# A nanobody against an ester cyclase

The target was an ester cyclase from an Anaerolineales bacterium.

Target sequence: MTPEEKMALVKGLILSRDVEAARQHPGLAEEIPMLQMLAIAFSDVEVAVPLQFCDGDWVATQAIYHQTHTGSFMGIPATNKRIKTEVLMFHRVVDGKIVQQHSQANSAEMMGELGALRRFDH

Starting nanobody, numbered sequentially along the chain: QVQLVESGGGLVQAGGSLRLSCAASGSIFSINAKGWYRQAPGKERELVAAIWGPNNIYYADSVKGRFTISRDNAKNTVYLQMNSLKPEDTAVYYCNFGVLFLKPDGPTVEDYWGKGTPVTVSS

In silico complex, binder last:
Amino acid sequence: MTPEEKMALVKGLILSRDVEAARQHPGLAEEIPMLQMLAIAFSDVEVAVPLQFCDGDWVATQAIYHQTHTGSFMGIPATNKRIKTEVLMFHRVVDGKIVQQHSQANSAEMMGELGALRRFDH
Amino acid sequence: QVQLVESGGGLVQAGGSLRLSCAASGSIFSINAKGWYRQAPGKERELVAAIWGPNNIYYADSVKGRFTISRDNAKNTVYLQMNSLKPEDTAVYYCNFGVLFLKPDGPTVEDYWGKGTPVTVSS
């Protein structure tokens, strides 16, 4: 695959958020339950990919998610708040398959926006 | 039915350490998210730490650098290592599991809570 084809593969999965397509990639297997949980917890998802590059087998991607907290997440009932999350991801693409994935997200900012220190109903 | 069992609480002097464990039992298809909450008498329940992916970890500011959350997905268990304990850490500690169920009508996430384990930190 060309660098452009590797980047397009990764970007397509990120933008579609298609769990069944992600399941076809061995390097995403451990992420599938998290993807399903997030799809239940958040709705009205808008994803942008402002930056992406490829070097060898590795694709680096910056993804910006805007999504609404409409389901339970981490014991926090739906707040209906619109949140912004930035995720930096690295994917290793070999023979048209993602075989490795690493990511970092601004988790403390996200949890702060969900009101993790706020009162919960009993 | 999923049941959560906490252990590892108790009485400890300030500066000491405790390790909390929470194990899930019953028929579980998948556990995606795990957290520890605490509630002191007369106070609101607060999220202490949460883990929902390899690099998706949250700590409350009051415990950052002192507490460490970890998980063993094969055992459906979450841990909270509590170091450098202070009297203000005195509370009942609760675990929370978000459990994914694959059902004929589609996947669902259900939240489960432990009964709580008391932690008392004496000065």

All structures and binding changes here were computed, not measured in the lab.

## Around the target's Pro33 and Gln36

What was modeled first was N32K with Y58F, and the pair appeared to impair binding. The binder's Asn32 had rested against the target's Pro33, and its Tyr58 against the target's Met111 and Ala116. Afterward the nanobody could not be placed reliably, so either the added charge or the missing hydroxyl might have been responsible.

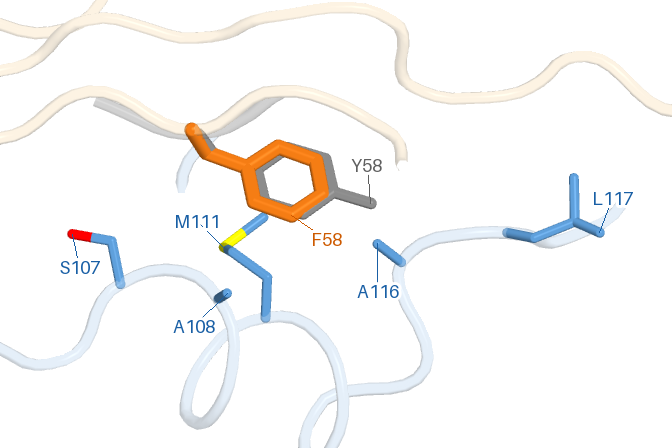
Y58F near the target's Met111 and Ala116, with the old side chain gray, the new one orange and target residues blue. Only one of the repeated predictions is pictured each time, with dashes for its possible hydrogen bonds; the text follows the consensus of the predictions, so the two can differ.

Introduced into the starting binder, N32F and N55G gave a predicted affinity that was compromised. A bulky ring replaced the amide beside the target's Pro33, while glycine removed a side chain that had hydrogen-bonded to the target's Ser103 backbone and touched Gln104. No dependable complex emerged, and the two effects could not be separated.

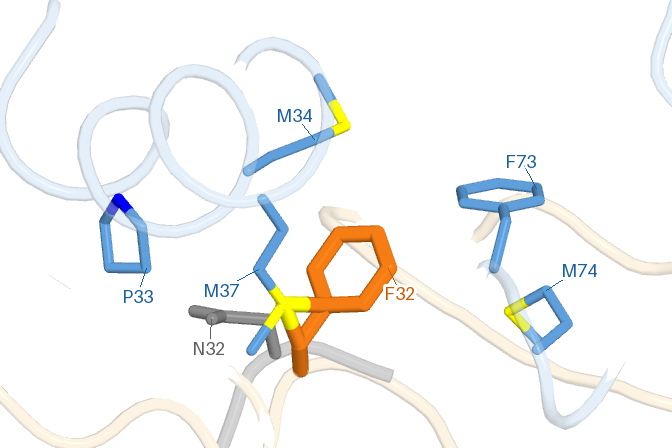
N32F with the target's Pro33, Met34 and Met37.

When L100I was applied, binding was expected to weaken. The binder's Leu100, in CDR3, had lain against the target's helix at Pro33 and Gln36; with isoleucine, the arrangement was uncertain. Isoleucine has the same size but branches closer to the backbone, so shape probably mattered here as well as hydrophobicity.

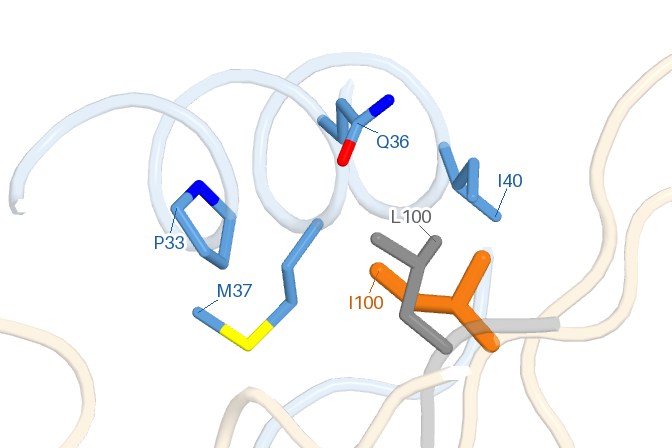
L100I with the target's Pro33, Gln36, Met37 and Ile40.

Here's what L102N did to the starting binder: it raised predicted affinity, making this the best design so far. Both leucine and asparagine only grazed the target's Gln36, so the contacts did not explain the gain. Perhaps a polar amide suited this edge of the interface better than a hydrocarbon with little to bury against.

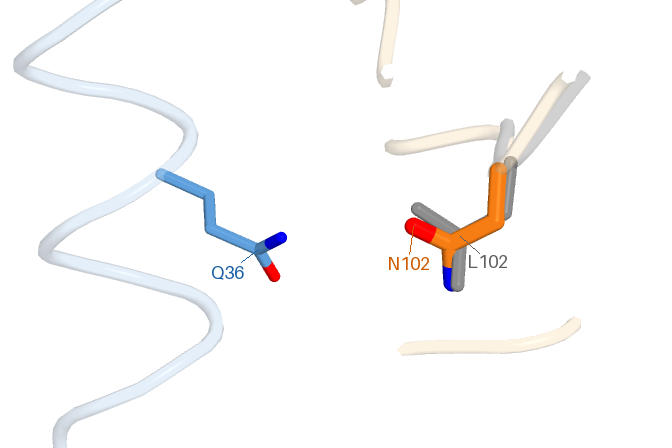
L102N beside the target's Gln36.

## Facing the target's Met37 and Met74

What was modeled next, with L102N carried forward, was G35D with G98L, and it appeared to impair binding severely. The binder's Gly35 had been just within reach of the target's Met74, and its Gly98 of the target's Met37. With side chains added, no reliable binding mode was found. The glycines may have been leaving room for those methionines.

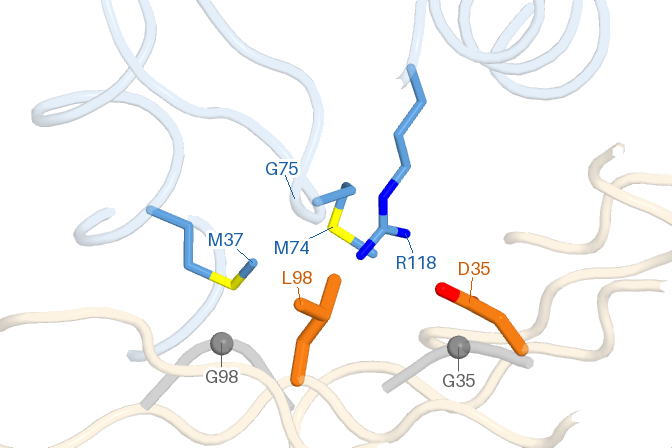
G35D and G98L with the target's Met37, Met74, Gly75 and Arg118.

Introduced alone into the best design so far, G35R gave a predicted affinity that was badly compromised. Glycine's light touch on the target's Met74 gave way to an uncertain complex. Position 35 was therefore sensitive by itself, plausibly because a long, charged side chain crowded a hydrophobic surface.

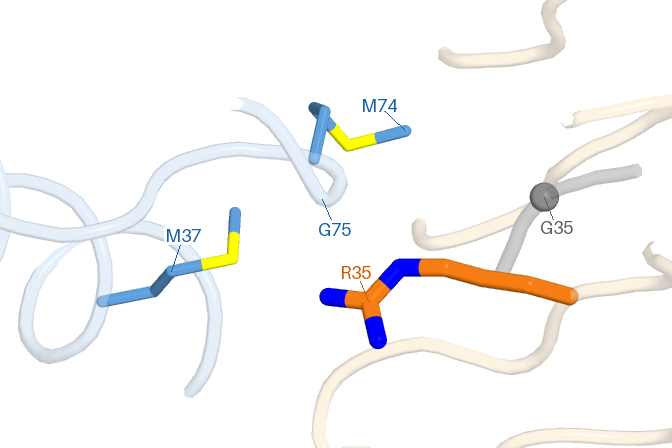
G35R with the target's Met37, Met74 and Gly75.

When K34R was applied, binding was expected to persist about unchanged. Lysine and arginine, both long and positive, each only brushed the target's Met74. The binder's Asn32 picked up contact with the target's Met37, to no evident benefit, and lysine stayed.

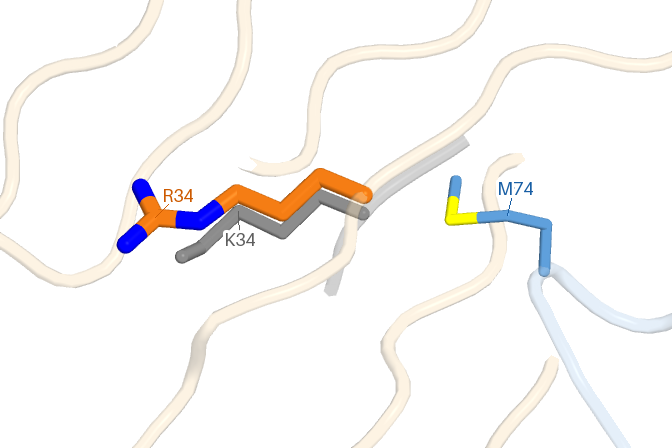
K34R beside the target's Met74.

Here's what G98V did: it lowered predicted affinity sharply. Where glycine had skimmed the target's Met37, valine left no trustworthy placement. Both designs with a side chain at position 98 had now fared very poorly, suggesting that space or backbone freedom mattered more there than extra hydrophobic surface.

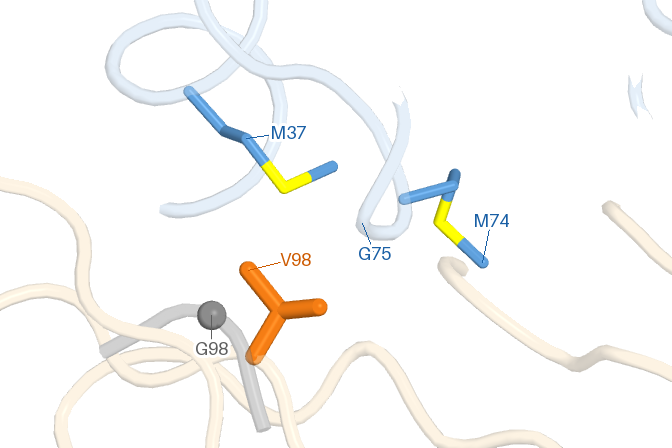
G98V with the target's Met37, Met74 and Gly75.

What was modeled in the next design was W52Y with V109F, and it appeared to impair binding. The binder's Trp52 had nestled among the target's Met34, Phe73, Met74, Ser107, Met110 and Met111, while its Val109 met the target's Met37 and Ile40. The new contacts were too uncertain to read. Tyrosine may have underfilled the tryptophan's site, or phenylalanine may have fitted its own site poorly.

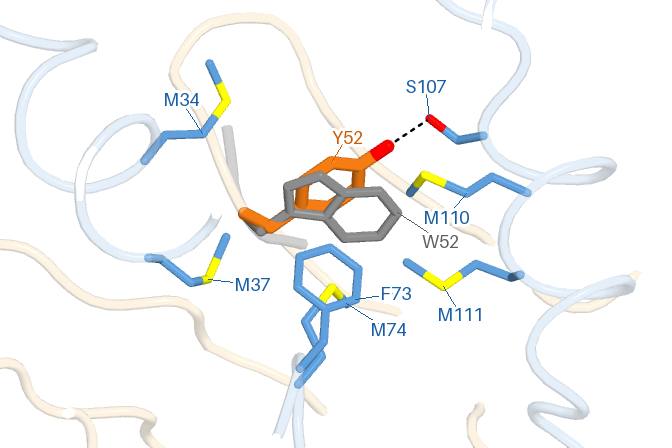
W52Y among the target's Met34, Phe73, Met74, Met110 and Met111.

## The target's strand and neighboring helices

Introduced together, K34M and N55Y gave a predicted affinity that was improved, and both joined L102N in the best design so far. The binder's Met34, like the lysine before it, hardly reached the target's Met74. At position 55, asparagine's hydrogen bond to the target's Ser103 backbone gave way to a tyrosine lying along Gln101, His102 and Ser103, hydrogen-bonded to His102 and the Gln101 backbone. The binder's Asn56 also gained a hydrogen bond to the target's Ala105 backbone. A flat ring with a polar tip can suit an exposed strand, but this design alone could not assign the credit.

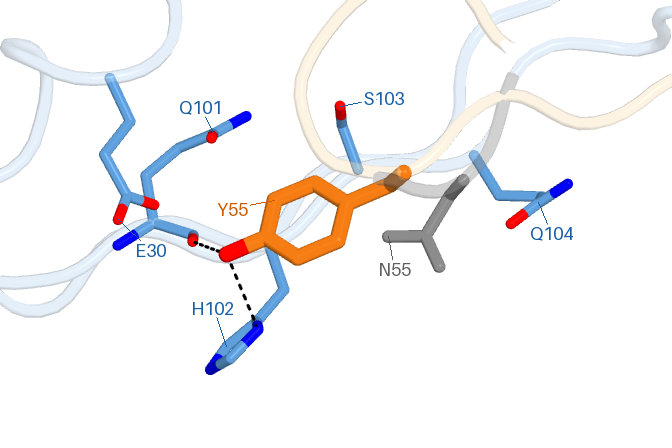
N55Y with the target's Gln101, His102, Ser103 and Gln104.

When I57E was applied, binding was expected to hold steady, and the replacement was not kept. Binder position 57 hydrogen-bonded to the target's Ser107 through its backbone both before and after, which probably explained why so different a side chain was tolerated.

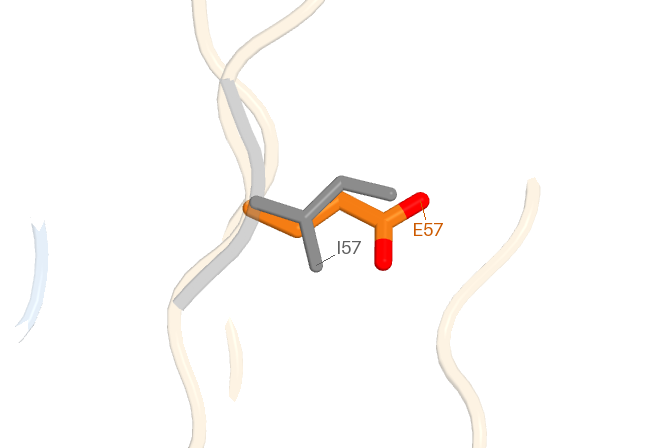
I57E, with no target residue near enough to be drawn.

Here's what N32Y did: it kept predicted affinity about the same. Tyrosine retained the contact with the target's Pro33 and reached Met37, and the binder's Ser30 also met Pro33. However, the binder's Ala33 lost the target's Met74, and Trp52 traded packing against the target's Ser107 and Met111 for contact with Ala105 and a hydrogen bond to Ser107. Gains and losses may have canceled, and asparagine stayed.

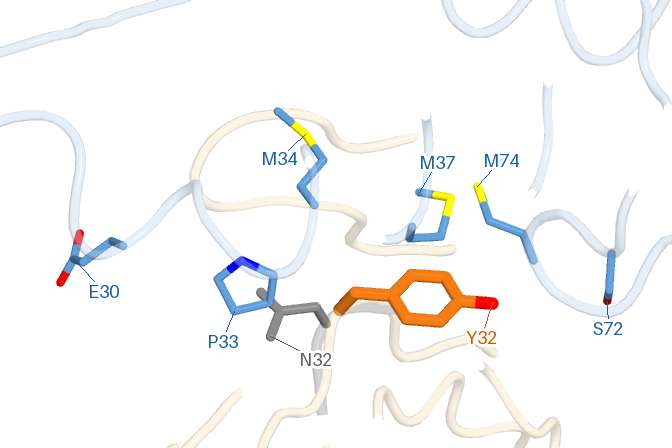
N32Y with the target's Pro33, Met37 and Met74.

What was modeled next was the reversal Y55N, and it appeared to leave binding essentially unaffected. Asparagine recovered its hydrogen bond to the target's Ser103 backbone, the tyrosine's contacts and the bond from binder Asn56 disappeared, and the binder's Pro54 met the target's Glu30. So the tyrosine seemed less important than its contacts suggested, and K34M may have contributed to the earlier gain in a way the contacts did not reveal. The best design so far kept Tyr55.

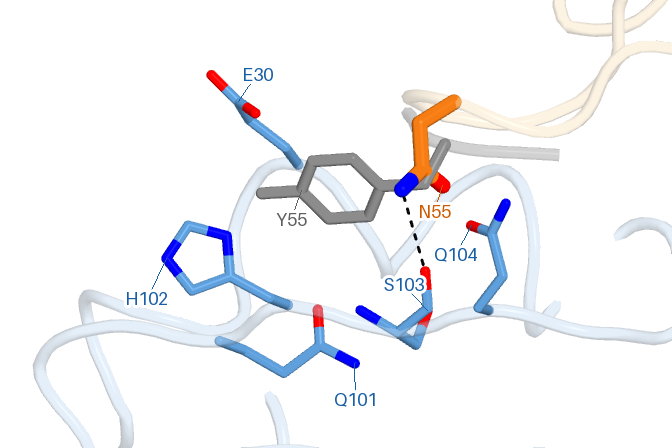
Y55N with the target's Glu30, Gln101, His102 and Ser103.

Introduced into the binder, V109H gave a predicted affinity that was conserved. Histidine lay against the target's Met37 and Ile40 as valine had, suggesting room for a modest ring. The binder's Trp52 again gave up packing against the target's Ser107 and Met111, reaching Leu38 and Ala105 and hydrogen-bonding to Ser107. Valine was retained.

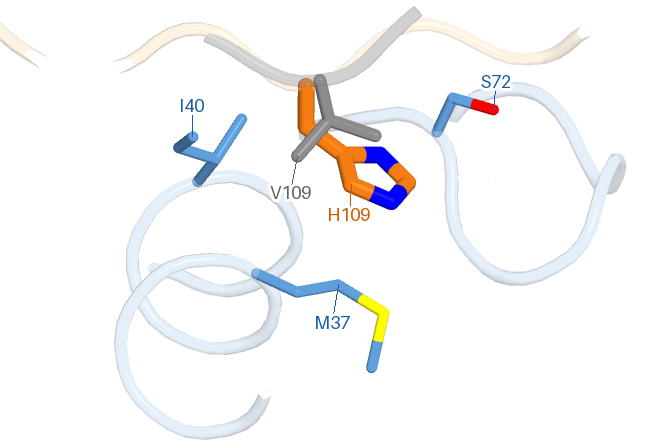
V109H with the target's Met37, Ile40 and Ser72.

## Around the target's Glu30 and Glu31

When P54R and P107N were applied, binding was expected to strengthen, and both were carried forward. The binder's Pro54 had leaned on the target's Glu31 and Met34; arginine lay against Glu30 and Glu31 and formed salt bridges with them. The binder's Pro107 had pressed against the target's Gln36, whereas asparagine only skirted Gln36 and Ile40. Charge pairing seemed the likelier explanation, although neither replacement was tried alone.

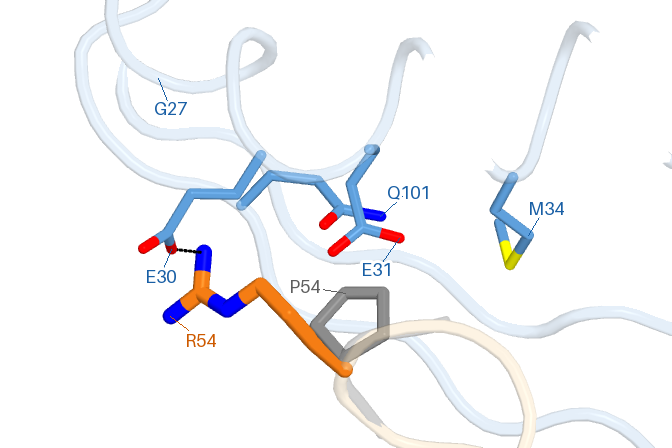
P54R with the target's Glu30, Glu31 and Met34.

Here's what R54Y did to that binder: it lowered predicted affinity. Tyrosine still touched the target's Glu30 and hydrogen-bonded to it, but the salt bridges and the Glu31 contact were gone. A new backbone hydrogen bond from the binder's Tyr55 to the target's Gln104 did not make up the difference. This acidic patch apparently preferred a positive partner, and Arg54 stayed.

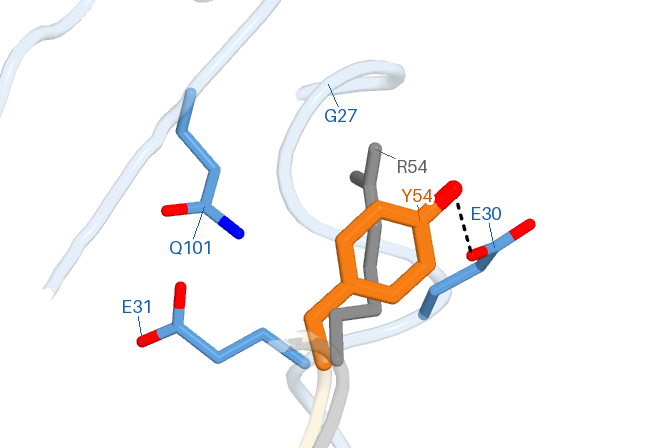
R54Y with the target's Glu30, Glu31 and Gln101.

## The target's loop at Met74 and Gly75

What was modeled in this case was N96L, and it appeared to enhance binding, so it was kept. At the base of CDR3, asparagine had made only glancing contact with the target's Met74 and Gly75, while leucine settled against Met74. The binder's Trp52 gained contact with the target's Met110, though its Tyr37 and Arg45 lost the target's Phe120. A nonpolar partner for the methionine plausibly outweighed those losses.

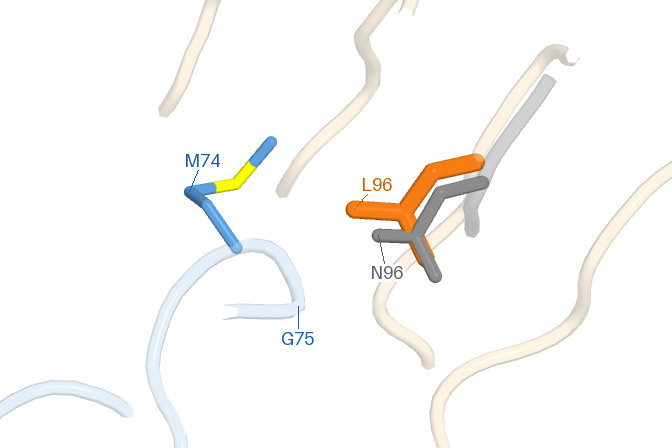
N96L beside the target's Met74 and Gly75.

## The whole interface

The best design overall carried K34M, P54R, N55Y, N96L, L102N and P107N. It was predicted to bind far better than the starting nanobody, with moderate confidence in the modeled interface.

Final sequence: QVQLVESGGGLVQAGGSLRLSCAASGSIFSINAMGWYRQAPGKERELVAAIWGRYNIYYADSVKGRFTISRDNAKNTVYLQMNSLKPEDTAVYYCLFGVLFNKPDGNTVEDYWGKGTPVTVSS

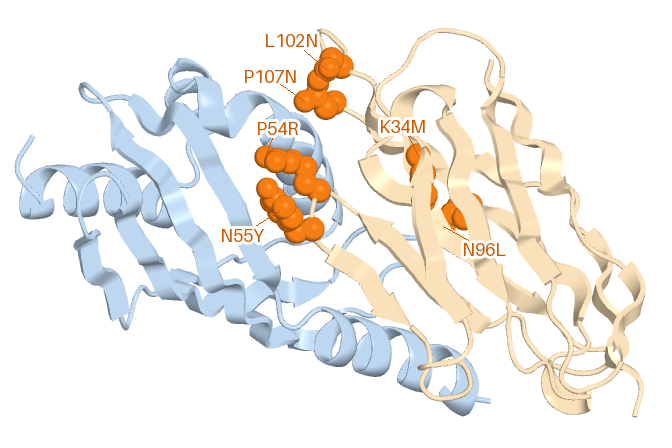
The whole final complex, with the target pale blue, the binder pale orange and side chains that differ from the start as orange spheres.

So what did this target want? The predictions favored hydrophobic partners for its methionine-rich surface. The binder's Trp52 supplied a large aromatic ring among the target's Met34, Phe73, Met110 and Met111. Its Leu96 covered the target's Met74, its Tyr58 met Ala108 and Met111, and its Leu100 and Val109 lined the target's helix from Pro33 to Ile40.

Around that center, the predictions favored arginine at binder position 54, facing the target's Glu30 and Glu31, and asparagine over leucine at the peripheral position 102. The binder's Tyr37 and Asp111 hydrogen-bonded to the target's loop at Met74 and Ser72, though neither was varied. Its Met34 and Asn107 arrived in favorable pairs, leaving their own contributions unsettled. There was latitude for tyrosine at 32, asparagine or tyrosine at 55, glutamate at 57 and histidine at 109.

Above all, the predictions favored keeping glycine at binder positions 35 and 98, where every design that added a side chain fared far worse. They also argued against isoleucine at 100 and tyrosine at 54, and, less directly, for caution with replacements tried only in unfavorable pairs, such as shrinking Trp52 to tyrosine.